Antibody Fv variants against a Roseateles cupin

Target, a quercetin dioxygenase-like cupin family protein from Roseateles: MALTHAKHGQLIDLAPLADGSTDSPSTSLIKTEQLQLIHMVLHAGQRMPQHKVAGELVLQCLAGRVRLQMPGTEQPLAAGQLTVLRAGEPHAVLAEQDSCVLLTLLLPAH

Starting Fv, with heavy (HC) and light (LC) chains each numbered sequentially: VH: QVQLVQSGAEVKKPGSSVKVSCKASGGTFSPLIISWVRQAPGQGLEYLGYIAFIYSAPRYNQKFKGRVTITADKSTSTAYMELSSLRSEDTAVYYCARDNSGLYMHTSLAYWGQGTMVTVSS VL: DVVMTQSPLSLPVTLGQPASISCRSSQSLLDPVDNNILYWFQQRPGQSPRRLIYKASNRASGVPDRFSGSGSGTDFTLKISRVEAEDVGVYYCMQSLHFPPTFGQGTKLEIK

Predicted structure:
Amino acid sequence: MALTHAKHGQLIDLAPLADGSTDSPSTSLIKTEQLQLIHMVLHAGQRMPQHKVAGELVLQCLAGRVRLQMPGTEQPLAAGQLTVLRAGEPHAVLAEQDSCVLLTLLLPAH
Amino acid sequence: QVQLVQSGAEVKKPGSSVKVSCKASGGTFSPLIISWVRQAPGQGLEYLGYIAFIYSAPRYNQKFKGRVTITADKSTSTAYMELSSLRSEDTAVYYCARDNSGLYMHTSLAYWGQGTMVTVSS
Amino acid sequence: DVVMTQSPLSLPVTLGQPASISCRSSQSLLDPVDNNILYWFQQRPGQSPRRLIYKASNRASGVPDRFSGSGSGTDFTLKISRVEAEDVGVYYCMQSLHFPPTFGQGTKLEIK
Repeated sequence: MALTHAKHGQLIDLAPLADGSTDSPSTSLIKTEQLQLIHMVLHAGQRMPQHKVAGELVLQCLAGRVRLQMPGTEQPLAAGQLTVLRAGEPHAVLAEQDSCVLLTLLLPAH
Repeated sequence: QVQLVQSGAEVKKPGSSVKVSCKASGGTFSPLIISWVRQAPGQGLEYLGYIAFIYSAPRYNQKFKGRVTITADKSTSTAYMELSSLRSEDTAVYYCARDNSGLYMHTSLAYWGQGTMVTVSS
Repeated sequence: DVVMTQSPLSLPVTLGQPASISCRSSQSLLDPVDNNILYWFQQRPGQSPRRLIYKASNRASGVPDRFSGSGSGTDFTLKISRVEAEDVGVYYCMQSLHFPPTFGQGTKLEIK
């Protein structure tokens, strides 16, 4: 169940998000004028297709293992790892197993 | 052109099992997810589960966990749904369905097979 | 599981008149980026279901423009601006934000 966003300064407890539970759908944790945090849930074999991301994007694997697919490259991203993608960089995320990923989307002004 | 062609109708006794096939052709290359949905006569639609062909990864509606097994054969682009311990209330048309553009996080069931009637009677 | 409630369940309509079908979900269907994960299907007599509308308001390829979808969050509507004879059948809404996907009970559209 998606609930209200956290407010600035409010603590978001990541321990329940990182325990490997994938029963809940993906949720938005907080959205401000400058960023959004999303808890993304993928089940084995599911793929997040590329969306347009106008700002930089941080992908942080909290549980499980995904493959980050970009033109000409594909690399794993396992629990405990993160990467930063440039604005507009084409990518897809494919889950090798049930996985939870924290997305930090930087939201450009305008 | 996307096509999903299912195996033919089956008549089964209570307590037995049925295995329905769904062959996918046409459309966008992988990744492929096939969902299974059933419809009892005169009733609505009920989702059973899916299989993602990559990694042969099924996911089941908890209502049917333990009785339903969904598998895939990547070489023939064919999904299979097996329902065990059949009861009379399992009498239904069983459909397979897919999305066109590969793996979405949320299925939209864009394309459907023709359906397979499974009748469970004594 | 998310409960999807359609109304009406039976919908007799005069040819050429509009029709409207309501679908309500027990939980919000908005995803983290504000897409409504709600779909409409048509099942003509003796046929497989056919997707009409995806993500609440987008017509699927080949669907006539007399069909439209609207709504957000928990309340959604399918409208047919001018009912034709070929529109006879049962209409289902479906959500797939929350696993398992669940369907409304169906609305049987008939020409009176």

However plausible they look, the structures and binding effects described here were computed, not measured.

Round 1. HC L103→I/LC P32→L scored far below the starting design. HC L103 had rested against target G45 and R47, while LC P32 lay across target S26, T27, S28 and I38 and made a backbone hydrogen bond to target Q36. The variant could not be placed reliably on the target, so neither change could be singled out.

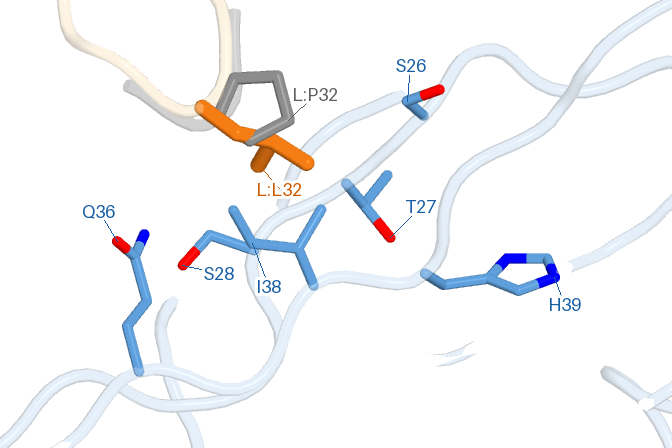
LC P32→L overlaid on the earlier pose near target S26, T27, S28 and I38, with the old side chain gray, the new one orange and target residues blue. Each close-up shows one of several predicted models, with close polar atoms joined by dashes; the description keeps to bonds found in a majority of the models.

Round 2. HC I54→F/LC H98→V ranked far lower than the start, which remained the current lead. HC I54 had contacted target G45 and L94, whereas LC H98 only grazed target M1 and P25. A phenyl ring may have been too bulky for the isoleucine's place, but there was no dependable complex in which to check this.

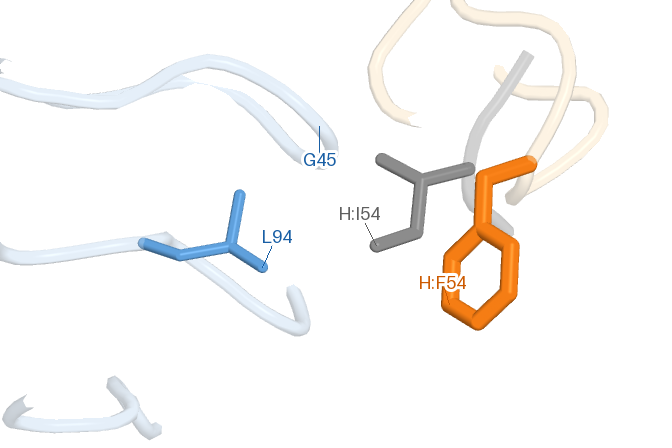
HC I54→F beside target G45 and L94.

Round 3. With HC Y55→F/Y104→R, the Fv underperformed the current lead in silico by a wide margin. HC Y55 had lain against target L94 and E96, and HC Y104 against target P49. The changes removed a hydroxyl at one site and added a positive charge near target R47 at the other. Repulsion was conceivable, though the binding mode was too uncertain to show it.

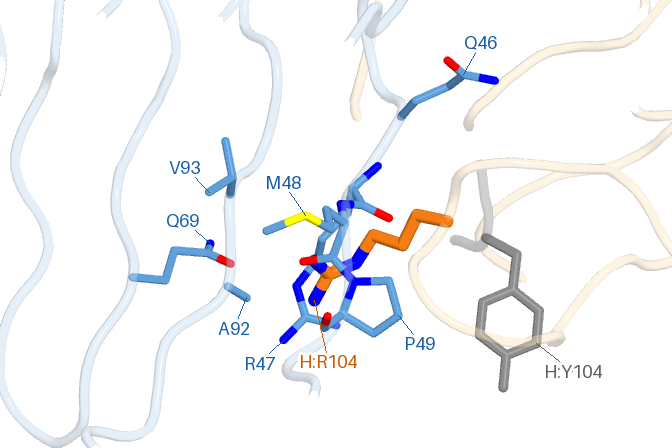
HC Y104→R superimposed on the earlier pose, with target Q46, R47, M48 and P49.

Round 4. HC R59→H scored about level with the current lead and was not kept. The arginine had both leaned on target H43 and hydrogen-bonded to it; histidine kept the contact without the bond. Nearby, HC Y55 gained target G45, while HC I54 lost target G45 and L94. The tie suggested that this hydrogen bond was dispensable.

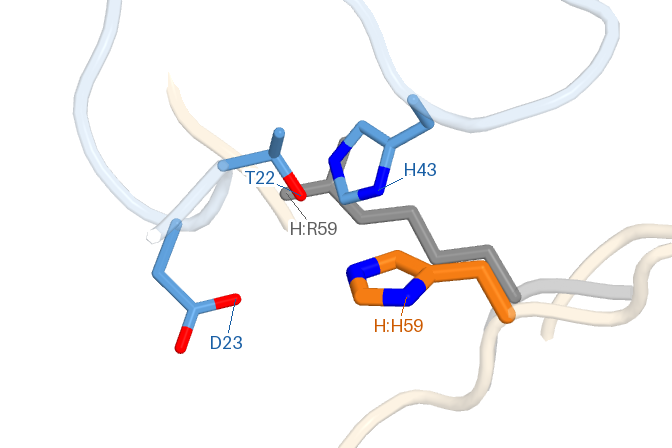
HC R59→H with target T22, D23 and H43.

Round 5. HC Y104→D outperformed the start in silico and became the current lead. The tyrosine in CDR-H3 had sat against target P49, a loop residue that the shorter aspartate scarcely reached, so direct contacts did not explain the gain. One possibility was that a negative charge suited the neighborhood of target R47 even without a salt bridge.

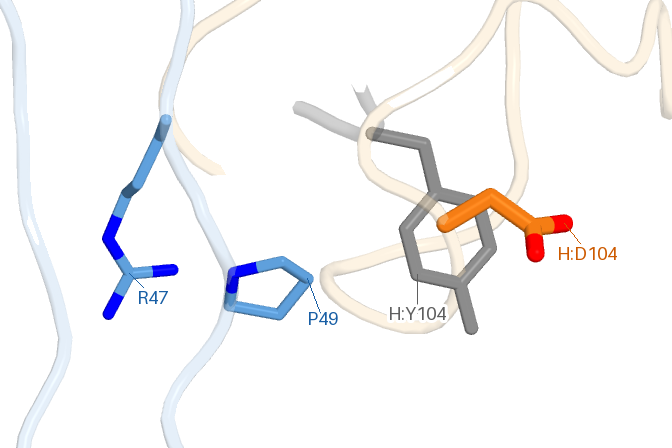
HC Y104→D near target R47 and P49.

Round 6. HC P31→R/M105→Y ranked far below the current lead. Like the proline before it, HC R31 touched target R47, but it brought two positive charges together, even as it formed a salt bridge with target E74. HC M105 had fitted against target L42 and M48; tyrosine kept M48 and made a backbone hydrogen bond to target Q46, but lost L42. Repulsion, poorer hydrophobic packing or both could have been responsible.

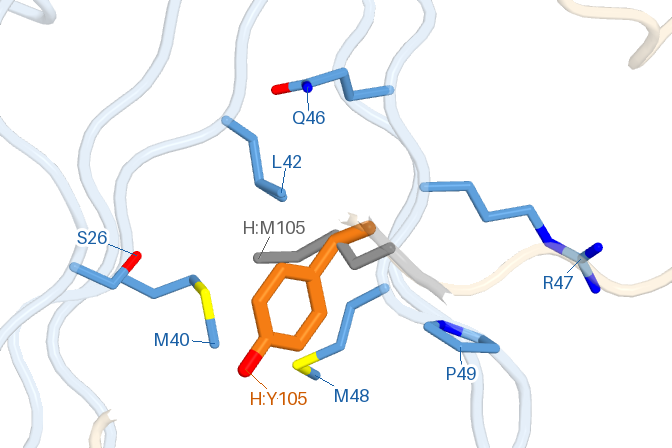
HC M105→Y among target M40, L42, Q46 and M48.

Round 7. The pair HC P31→D/Y55→L scored below the current lead. HC D31 replaced the proline's packing on target R47 with a salt bridge. HC L55 retained the tyrosine's contacts with target G45 and E96 but no longer reached target L94. Since the charge pairing looked favorable, the loss of the ring was the likelier cost, although neither change was tested alone.

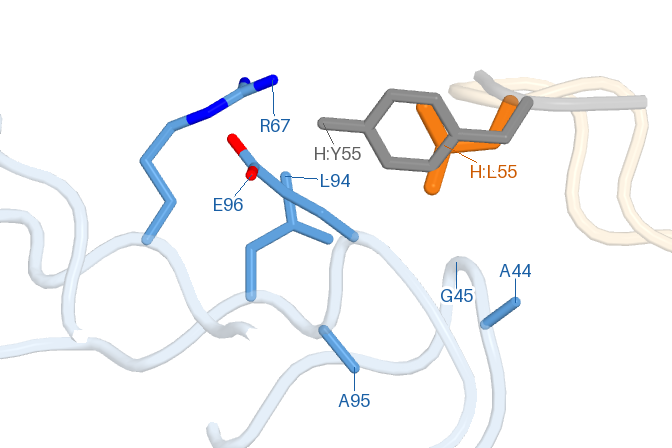
HC Y55→L facing target G45, L94 and E96.

Round 8. HC P31→L/LC P32→Q heavily underperformed the current lead in silico, and no trustworthy complex emerged. HC P31 had met target R47, and LC P32 had covered target S26 through S28 and I38. Proline restricts the backbone, so replacing one in both CDR-H1 and CDR-L1 may have loosened two contact loops at once.

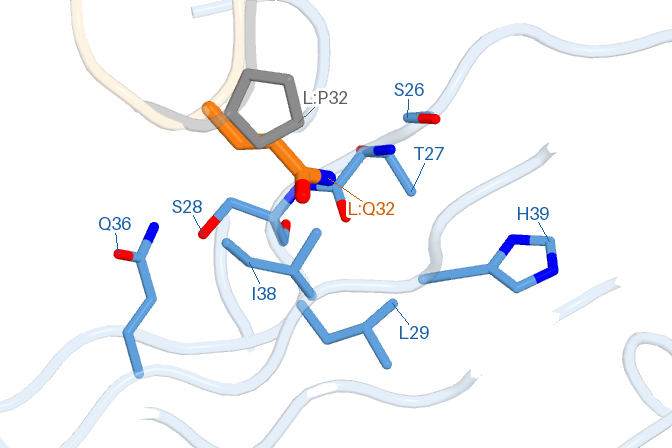
LC P32→Q laid over the earlier pose, near target S26, T27, S28, Q36 and I38.

Round 9. HC P31→H/A57→E ranked much lower than the current lead. The original residues had made compact contacts, HC P31 with target R47 and HC A57 with target A44. Both replacements were larger and more polar, but the variant's position on the target was unresolved, leaving the cause open.

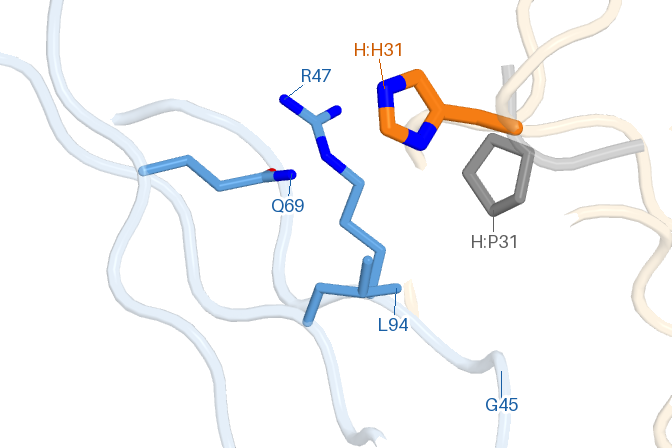
HC P31→H with target G45, R47, Q69 and L94.

Round 10. The adjacent changes LC P32→Q/V33→H scored far below the current lead. LC P32 had supplied close packing and a backbone hydrogen bond to target Q36, while LC V33 only brushed target Q36 and I38. No reliable new contacts could be read. The glutamine shared with round 8 cast suspicion on losing this proline, without isolating it.

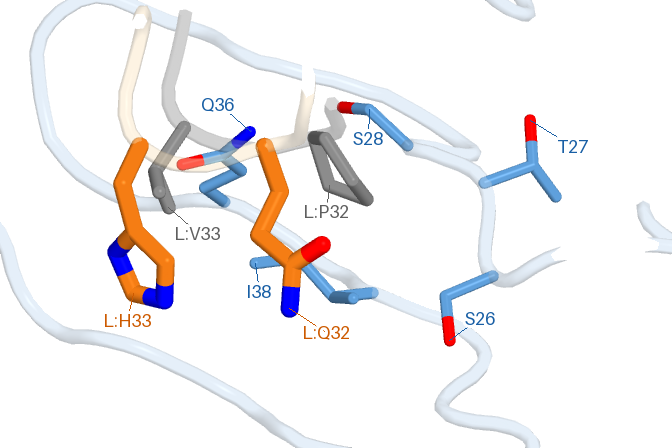
LC P32→Q/V33→H overlaid on the earlier pose, beside target S26, T27, S28, Q36 and I38.

Round 11. HC P31→D/LC V33→F ranked higher than the current lead, and both changes were carried forward alongside HC D104. HC D31 preserved the proline's contact with target R47 and added a salt bridge to it. Where valine had hardly reached the target, LC F33 settled against target I38 and M48, two hydrophobic strand residues well suited to an aromatic ring. Either change could have contributed. The result also made HC Y55→L the more probable liability in round 7.

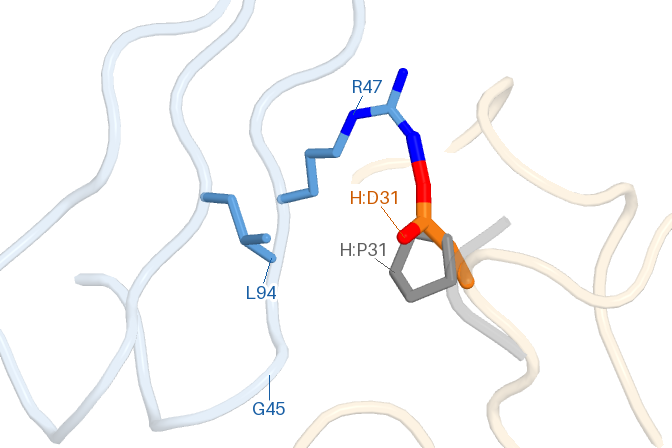
HC P31→D beside target G45, R47 and L94.

Round 12. With HC D104→K/LC P32→W, the design fell far below the current lead in rank. HC D104 had skimmed target P49; lysine instead lightly touched target Q46 and the like-charged R47. LC W32 kept target S26 and I38 and reached M40 and M48, but gave up the proline's contacts with target T27 and S28 and its backbone bond to Q36. LC F33 lost target I38, perhaps crowded by the indole. Elsewhere, HC L103 gained target R47 and HC I54 lost target L94. Both the charge reversal and the added bulk were plausible costs.

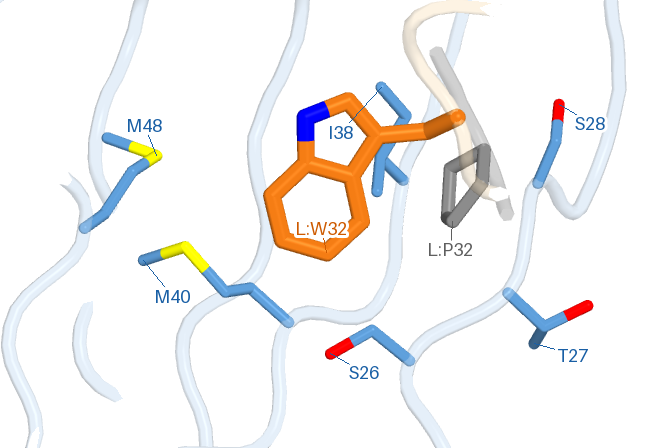
LC P32→W among target S26, T27, S28, I38, M40 and M48.

Round 13. HC A52→G/LC F99→P greatly underperformed the current lead in silico and gave no convincing docked arrangement. HC A52 had nestled against target G45, whereas LC F99 made only glancing contact with target D23. Glycine frees the backbone and proline constrains it, so altered loop shapes may have mattered as much as the lost side chains.

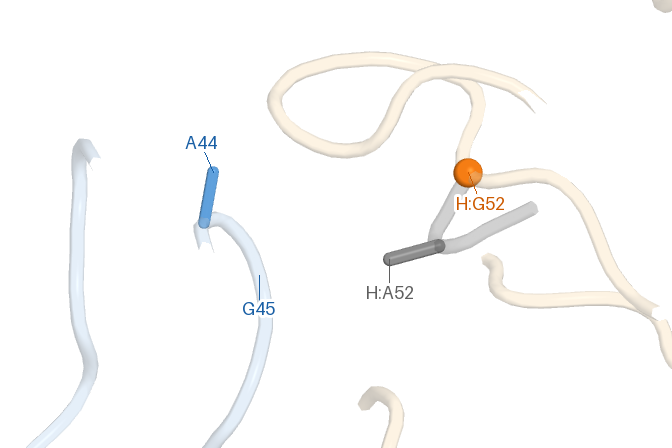
HC A52→G opposite target A44 and G45.

Round 14. HC Y55→R, made alone, scored far below the current lead. Tyrosine had spanned target L94 and E96. Arginine contacted target E96 and Q97 and hydrogen-bonded to the E96 backbone, but left L94. HC A57 also lost target A44, while HC M105 gained target M40. As with leucine in round 7, the decline accompanied loss of the L94 contact, suggesting that a new polar bond could not replace the ring's hydrophobic packing.

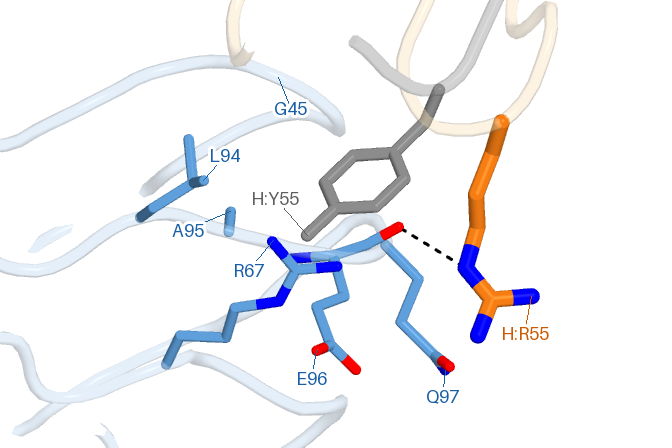
HC Y55→R near target R67, L94, E96 and Q97.

Round 15. HC G102→L/T107→V scored above the current lead and took its place. The glycine had barely met target R47 and P49; leucine packed against R47, plausibly along the nonpolar part of its side chain. Neither threonine nor valine at HC 107 held a steady target contact, so any contribution there was probably indirect, and the two changes were not separated. The gain came despite HC I54 losing target L94.

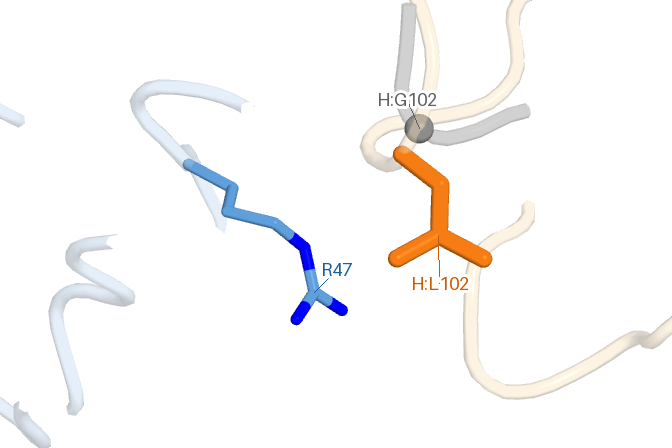
HC G102→L beside target R47.

Round 16. HC A57→I/LC F99→K ranked lower than the current lead and was set aside. Isoleucine touched target A44 as alanine had, and LC K99 reached target H43, where phenylalanine had made no lasting contact. HC I54 regained target L94, and HC R59 formed a salt bridge with target D98. These added contacts did not account for the decline.

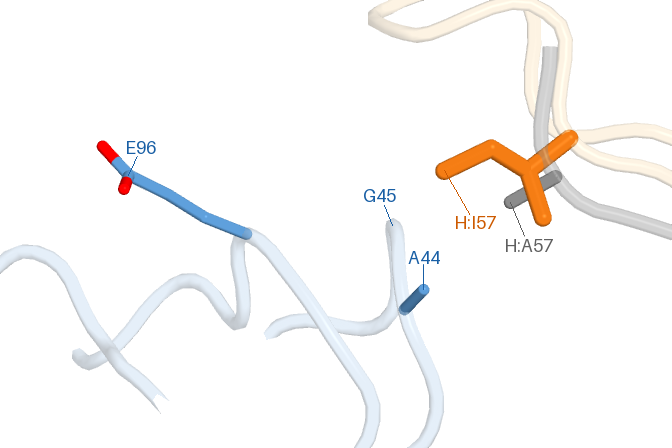
HC A57→I with target A44, G45 and E96.

The best design overall came from round 15. It carried HC P31→D/G102→L/Y104→D/T107→V and LC V33→F, and ranked far higher than the start in silico.

Its sequence: VH: QVQLVQSGAEVKKPGSSVKVSCKASGGTFSDLIISWVRQAPGQGLEYLGYIAFIYSAPRYNQKFKGRVTITADKSTSTAYMELSSLRSEDTAVYYCARDNSLLDMHVSLAYWGQGTMVTVSS VL: DVVMTQSPLSLPVTLGQPASISCRSSQSLLDPFDNNILYWFQQRPGQSPRRLIYKASNRASGVPDRFSGSGSGTDFTLKISRVEAEDVGVYYCMQSLHFPPTFGQGTKLEIK

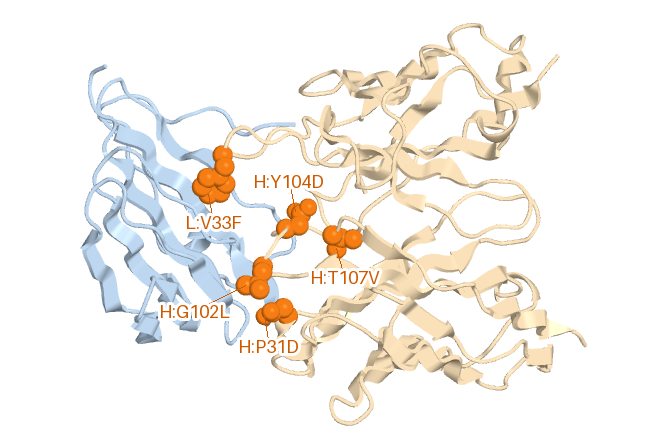
The whole final complex, with the target pale blue, the Fv pale orange and side chains that differ from the start as orange spheres.

The predictions favored a binder that met target R47 with both complementary charge and packing. In the best design, HC D31 supplied a salt bridge, HC S101 a hydrogen bond and HC L102 a nonpolar surface. Aspartate at nearby HC 104 was the only change that improved the ranking when made alone. Variants with arginine or lysine at HC 104, or arginine at HC 31, scored far lower, though each carried a second change.

The modelled interface also relied on hydrophobic side chains of fitting shape: flexible HC M105 on target L42 and M48, with its backbone bonded to target Q46; aromatic LC F33 on target I38, M48 and L103; and HC Y55 across target L94 and E96. Compact LC P32 covered target S26 through S28 and I38, and small HC A52 and A57 met target G45 and A44. LC L97 rested on target P25, while target H43 accepted either arginine or histidine at HC 59.

The predictions argued against trading the ring of HC Y55 for arginine and, less certainly, for leucine. Paired changes also suggested caution about replacing LC P32, enlarging HC A57 or putting tyrosine at HC 105. Extra contacts or hydrogen bonds did not by themselves bring better predicted binding.